The binder, an antibody Fv, covers a patch of beta strands and the neighboring loops on DNA-directed RNA polymerase subunit Rpo11 from Aciduliprofundum. Everything said here about structures and binding comes from computational prediction, not measurement.

Target sequence: MKEMEFKVISKEKNEMVLEVINADRTLLIPLVEELNRDEMVEVATYHYDHPYLENPTLKIKVKSGKPQAAIKRAAKKLEKLFEELEKNFEKAIKSPK

Starting binder: VH: EVQLQQSGPVLVKPGASVKISCKASGYGKNSGFLHWVRQSNGKSLEWIGRIHLEYAEPSYKHNFKDKASLTVDKSSSTAYMELHSLTSEDSAVYYCARLSPQYWGQGTTLTVSS VL: QAVVTQESALTTSPGETVTLTCRSSTGAVTTNNRANWVQEKPDHLFTGLIAGTSYRLPGVPARFSGSLIGDKAALTITGAQTEDEAIYFCALRYSVDVVFGGGTKLTVL

Residues are numbered sequentially along each chain, not by an antibody scheme. On the strands, heavy-chain H52, Y55 and E57 gather around target I9, and heavy-chain R50 forms a salt bridge with target E19. In the target loop from D49 to N55, L53 lies against heavy-chain S100 and light-chain A51 and L57.

## Step 1: Heavy-chain position 57

Does heavy-chain E57N strengthen binding to the target?

Yes, it is predicted to strengthen binding. This CDR-H2 residue rests against target I9 both before and after, so the contact alone does not explain the gain. A neutral amide may be easier than a charged carboxylate to shield from water beside a hydrophobic isoleucine. The substitution is carried forward.

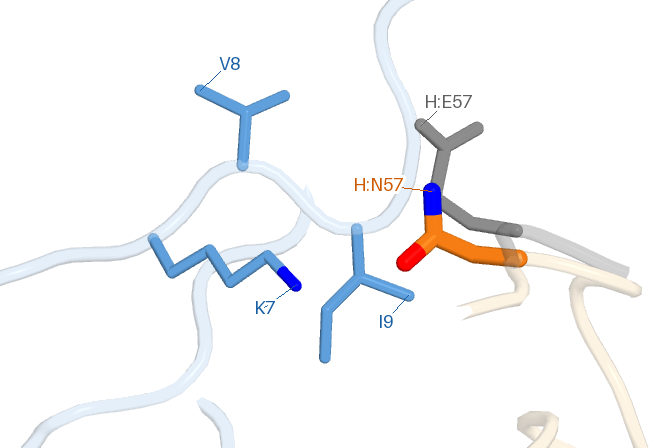
Heavy-chain E57N beside target K7, V8 and I9, with the old side chain gray, the new one orange and target residues blue. Dashes in these pictures mark polar contacts in a single prediction; some don't hold up in repeat predictions, and the text doesn't count them.

## Step 2: Three ring side chains

Do heavy-chain N57W and light-chain A51Y and V96H make the binder stick better?

No, they make predicted binding far worse, and all are discarded. In the best design so far, these positions touch target I9, L53 and I21, respectively. The variant cannot be placed reliably on the target, so its contacts are unknown. Three larger side chains may crowd the interface, but none can be blamed individually.

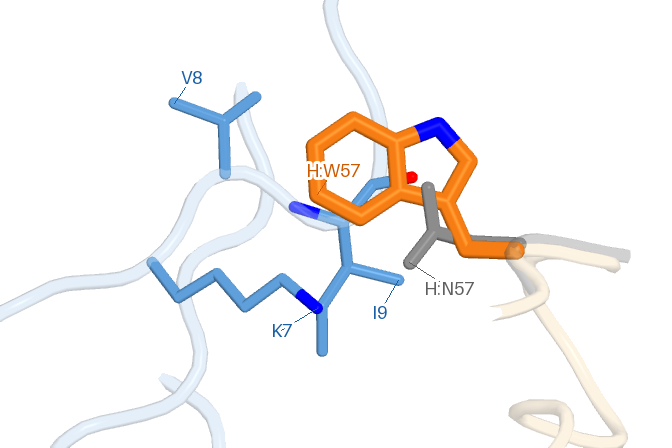
Heavy-chain N57W near target K7, V8 and I9, with the variant laid onto the earlier design's pose.

## Step 3: Heavy-chain positions 33 and 99

Could heavy-chain F33Y and L99V weaken the interaction?

That is unlikely; predicted binding stays similar. In CDR-H1, the tyrosine keeps the phenylalanine's contact with target E19 and adds a hydrogen bond to it. In CDR-H3, leucine grazes target L53 and E54, while the shorter valine grazes only L53. The new hydrogen bond may do little more than replace bonds to water. Neither substitution is kept.

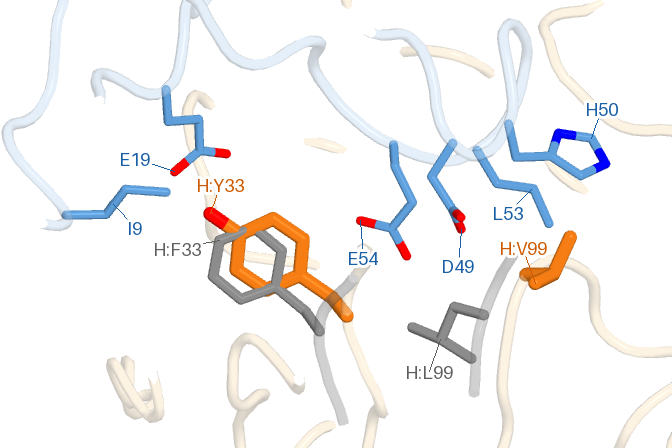
Heavy-chain F33Y and L99V with target I9, E19, D49, H50, L53 and E54.

## Step 4: CDR-H2 and CDR-L1

How would you characterize binding after heavy-chain Y55M and S59N with light-chain N32S?

Predicted binding is severely impaired, and the set is dropped. Beforehand, heavy-chain Y55 lies across target I9, S10 and V17, heavy-chain S59 hydrogen-bonds to target K7, and light-chain N32 sits against target K2 and N22. Afterward, no trustworthy bound arrangement emerges. Giving up a broad aromatic face while altering two polar residues plausibly removes too much support, though the effects cannot be separated.

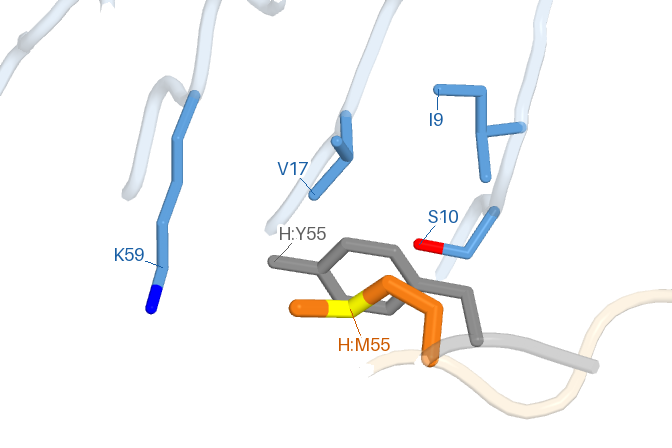
Heavy-chain Y55M with target I9, S10, V17 and K59.

## Step 5: Light-chain position 96

Is light-chain V96I expected to enhance or reduce affinity?

It is expected to do neither. The CDR-L3 valine touches target I21, whereas isoleucine, one carbon larger, leans on target K7. Lysine has a hydrocarbon stem, so this may be an even trade of nonpolar contacts. The best design so far keeps its valine.

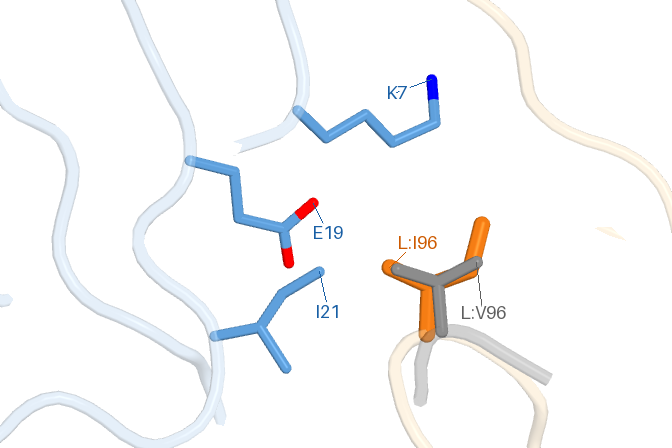
Light-chain V96I with target K7, E19 and I21.

## Step 6: CDR-H2, CDR-L2 and CDR-L3

Do heavy-chain S59R and light-chain G52Y and V96P strengthen binding?

No, predicted binding gets much weaker, and none is retained. The original serine hydrogen-bonds to target K7, the glycine skims target Y52 and L53, and the valine meets target I21. The variant's placement is too uncertain to give contacts. Arginine could repel the lysine, tyrosine could collide with the target loop, or proline could distort CDR-L3.

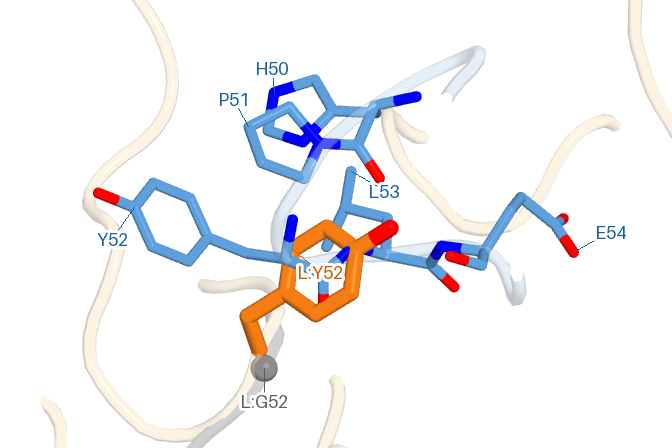
Light-chain G52Y near target H50 through E54, with the variant laid onto the earlier design's pose.

## Step 7: Neighbors in CDR-H3

In your view, do heavy-chain S100N and P101L help the binder stick?

Yes, they improve predicted binding, and both are carried forward. The serine touches target L53 and E54, the asparagine only L53. The proline's faint contact with target L53 gives way to a leucine with no lasting partner.

Elsewhere, heavy-chain Y27 gains a hydrogen bond to the backbone of target D49 and contact with target H50, while heavy-chain L99 settles against target L53. Light-chain R34 loses its hydrogen bond to target N55, light-chain A51 its contact with target L53, and light-chain R93 its salt bridge to target E54. The pair may therefore act indirectly, seating the target loop closer to the heavy chain.

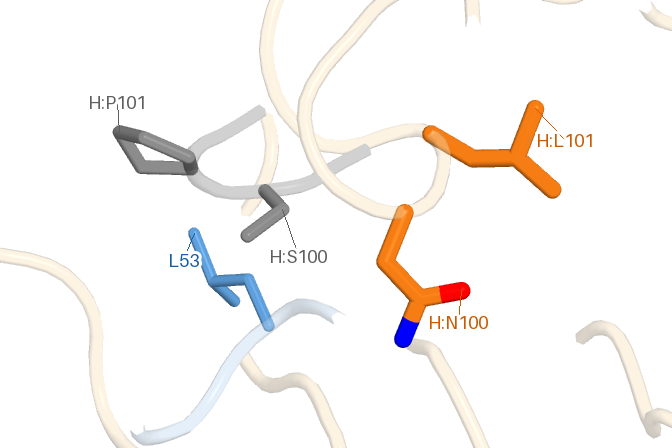
Heavy-chain S100N and P101L near target L53, with the old binder laid onto the new pose.

## Step 8: Light-chain position 97

Could light-chain D97Y weaken the interaction?

Probably not; it is predicted to stay similar. Neither aspartate nor tyrosine at this CDR-L3 position keeps hold of the target, which may be why losing a charge and adding a ring matters so little. The substitution is set aside.

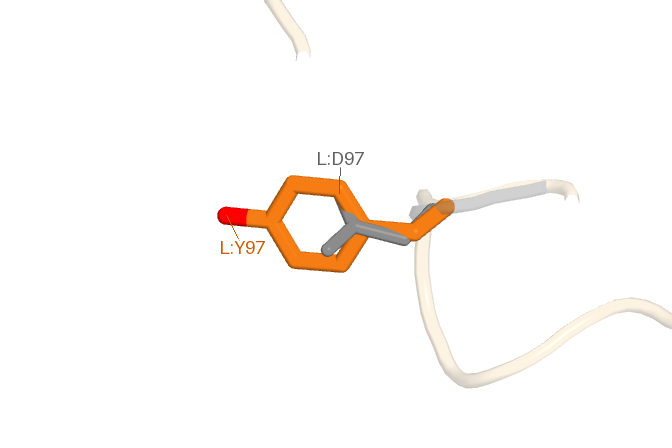
Light-chain D97Y, with no target residue close enough to be drawn.

## Step 9: Light-chain positions 32 and 57

What is the binding outcome of light-chain N32L and L57Y?

Modelled binding is impaired, so both are dropped. Leucine at position 32 touches target K2 and N22 as asparagine does, but offers these polar residues no hydrogen-bonding group. Tyrosine at position 57 turns a glancing contact with target L53 into a fuller one, and light-chain V96 regains target I21.

However, heavy-chain Y27 loses its bond to the backbone of target D49, and heavy-chain F33 and L99 lose contact with target I9 and L53, respectively. The light-chain gains seem to come at the heavy chain's expense.

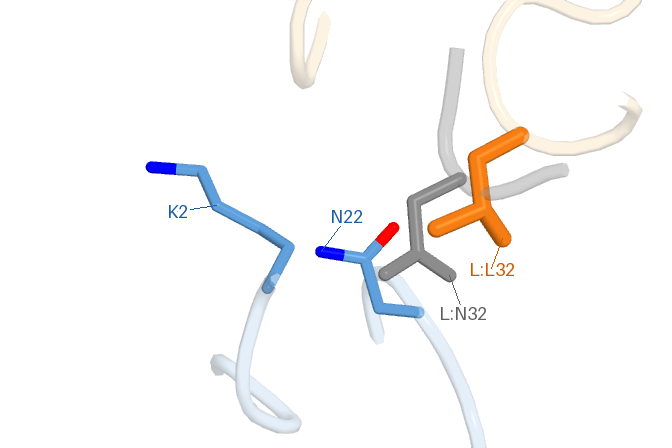
Light-chain N32L with target K2 and N22.

## Step 10: CDR-H3 and CDR-L3

Is heavy-chain Q102M with light-chain V96I and D97Y expected to enhance or reduce affinity?

The combination is expected to enhance it, and all three are carried forward. Their own contacts explain little: heavy-chain position 102 still brushes target L53, light-chain position 96 meets target K7 with either side chain, and light-chain position 97 has no regular partner. Heavy-chain L99 gains contact with target H50, while light-chain R93 loses a salt bridge to target E19.

Each light-chain substitution is neutral alone in steps 5 and 8, hinting that nonpolar methionine suits the area near target L53. It is not tested alone, however, and the effect may be joint.

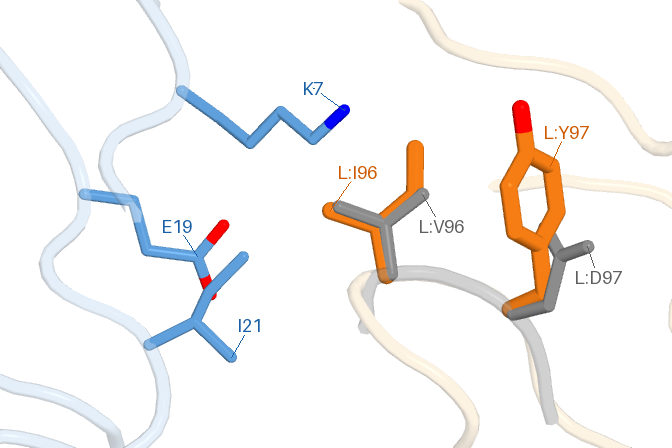
Light-chain V96I and D97Y with target K7, E19 and I21.

## Step 11: CDR-H1 and CDR-H3

Do heavy-chain S31P, F33R and Y103W strengthen binding?

No, computed binding gets weaker, and the set is discarded. The phenylalanine lies against target I9 and E19. Arginine gives up I9 but forms salt bridges with target E19 and E54 and a hydrogen bond to the backbone of target N55. Position 31 still grazes target D49, and position 103 loses its faint touch on target L53.

Heavy-chain N30 gains contacts with target H47 and D49, and heavy-chain S59 bonds to target K7. Yet heavy-chain Y27 releases target D49 and H50, and heavy-chain H52 leaves target I9. The added polar bonds apparently fail to repay the lost aromatic packing.

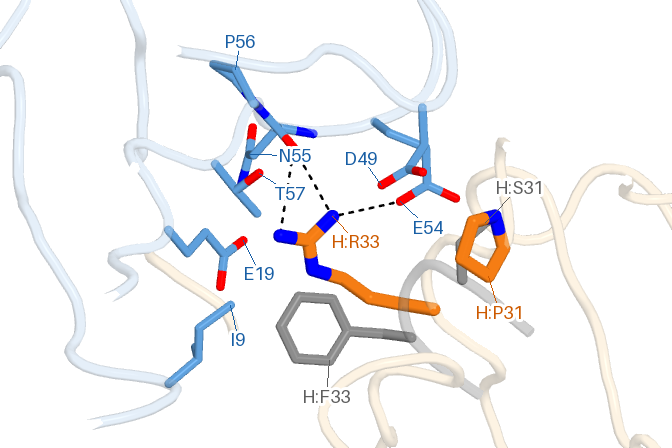
Heavy-chain F33R and S31P with target I9, E19, D49 and E54 through T57.

## Step 12: A leucine and two acids

Would heavy-chain G32L and N57E with light-chain N32D make the binder stick better?

No, predicted binding is far worse, and none is kept. The glycine's backbone hydrogen bond to target D49 disappears, with leucine touching target E54 instead. The glutamate reverses step 1 and only skims target V8 and I9. The aspartate stays against target N22 and trades packing on target K2 for a bond to its backbone.

Heavy-chain N100 and light-chain R34 gain hydrogen bonds to the target loop's backbone, but heavy-chain Y27 loses target D49 and H50, and heavy-chain L99 also loses H50. A displaced loop and the restored charge near target I9 may both contribute.

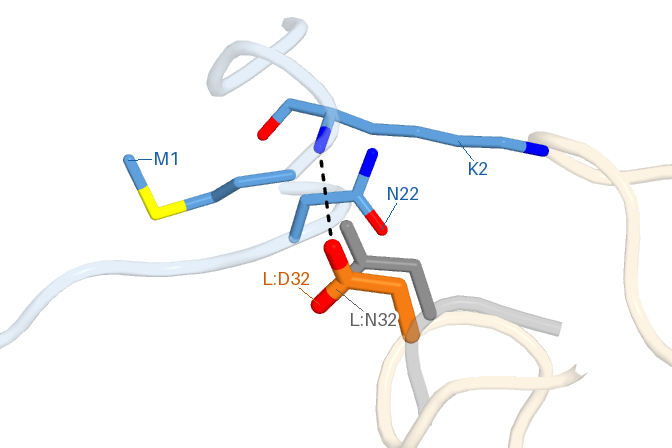
Light-chain N32D with target M1, K2 and N22.

## Step 13: CDR-H3, CDR-L1 and CDR-L2

Could heavy-chain N100S with light-chain R34Y and S54D weaken the interaction?

It seems unlikely; modelled binding stays similar. Replacing light-chain R34 removes hydrogen bonds to target N55 and the backbone of target L53, and the tyrosine finds no stable contact. However, heavy-chain S100 keeps the packing on target L53 and bonds to its backbone, while light-chain R93 bonds to target N55, which may compensate. Light-chain position 54 engages nothing consistently either way. The best design so far stands.

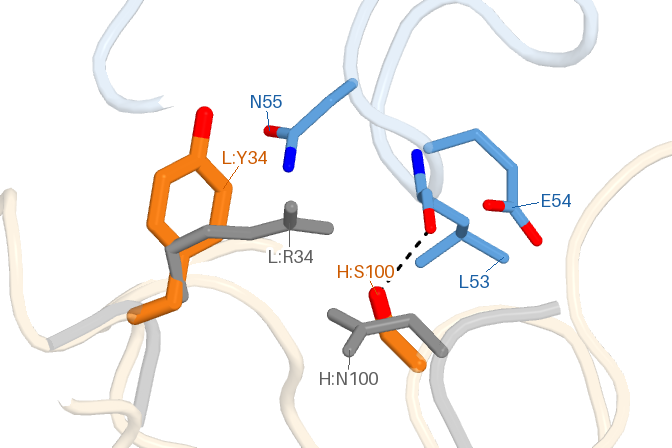
Light-chain R34Y and heavy-chain N100S with target L53, E54 and N55.

## Step 14: CDR-H2, CDR-H3 and CDR-L3

How does binding fare with heavy-chain L53M and N100S plus light-chain Y97H?

Predicted binding is essentially unchanged, and these are not adopted. Heavy-chain position 53 and light-chain position 97 lack persistent target contacts before and after. Heavy-chain S100 stays against target L53 and adds a backbone hydrogen bond to target E54, while light-chain R34 gains one to the backbone of target Y52. Extra hydrogen bonds again bring no evident benefit.

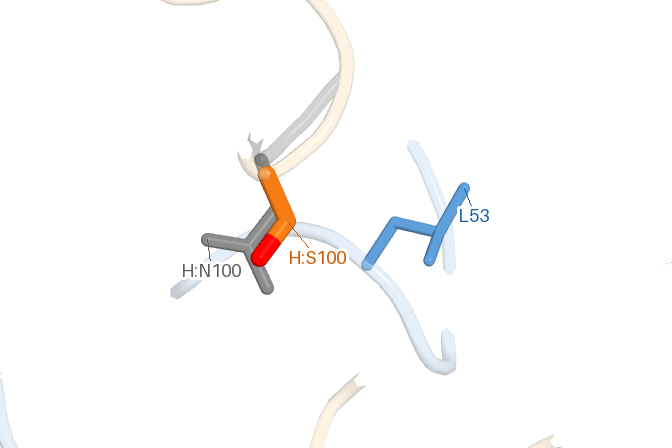
Heavy-chain N100S with target L53.

## Step 15: Two glutamines and a tyrosine

Are heavy-chain E54Q and light-chain Y55Q and S95Y expected to enhance or reduce affinity?

They are expected to enhance it, and all three are kept. In CDR-L3, the serine hydrogen-bonds to target E5, whereas the tyrosine spreads over target E5, F6, K7 and I21 and bonds to the F6 backbone. Light-chain position 55 keeps target Y52 but releases L53, and heavy-chain position 54 has no settled contact either way.

Heavy-chain S31 and H52 also gain contacts with target D49, and heavy-chain F33 gains a backbone hydrogen bond to target E54. The tyrosine's broad coverage is a plausible contributor, though this step does not isolate it.

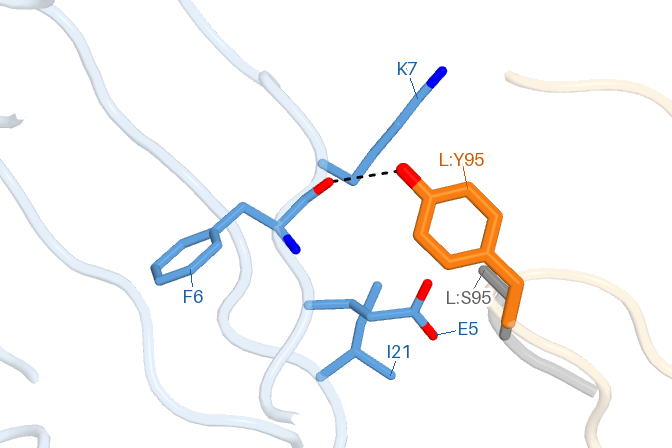
Light-chain S95Y with target E5, F6, K7 and I21.

## What this target wants

The best design overall comes from step 15 and is predicted to bind far better than the start, with a confidently modelled interface. It carries heavy-chain E54Q, E57N, S100N, P101L and Q102M, and light-chain Y55Q, S95Y, V96I and D97Y.

Final binder: VH: EVQLQQSGPVLVKPGASVKISCKASGYGKNSGFLHWVRQSNGKSLEWIGRIHLQYANPSYKHNFKDKASLTVDKSSSTAYMELHSLTSEDSAVYYCARLNLMYWGQGTTLTVSS VL: QAVVTQESALTTSPGETVTLTCRSSTGAVTTNNRANWVQEKPDHLFTGLIAGTSQRLPGVPARFSGSLIGDKAALTITGAQTEDEAIYFCALRYYIYVVFGGGTKLTVL

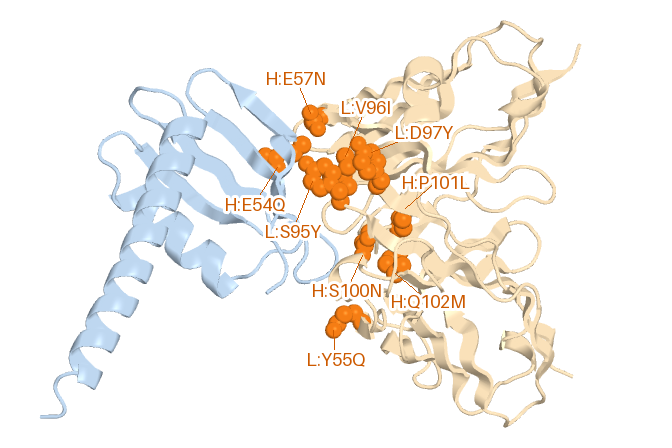
The whole final complex, with the target pale blue, the binder pale orange and side chains that differ from the start as orange spheres.

On the strands, the predictions favor aromatic cover: heavy-chain F33, H52 and Y55 around target I9, and light-chain Y95 across target E5 to K7 and I21. They prefer neutral asparagine to glutamate at heavy-chain position 57, the only gain traced to a single substitution. The favored designs also keep positively charged heavy-chain R50 opposite target E19, polar light-chain N32 by target K2 and N22, and valine or isoleucine at light-chain position 96.

On the loop, they favor heavy-chain Y27 and G32 holding target D49, with heavy-chain L99, M102 and a small polar residue at position 100 around target L53. Light-chain R34 appears replaceable when other residues supply its hydrogen bonds.

The predictions disfavor combinations that put bulky side chains at small interface positions, such as heavy-chain G32 and light-chain A51 and G52. They also argue against adding salt bridges or hydrogen bonds at the cost of packing on target I9 and the hold on target D49 and H50.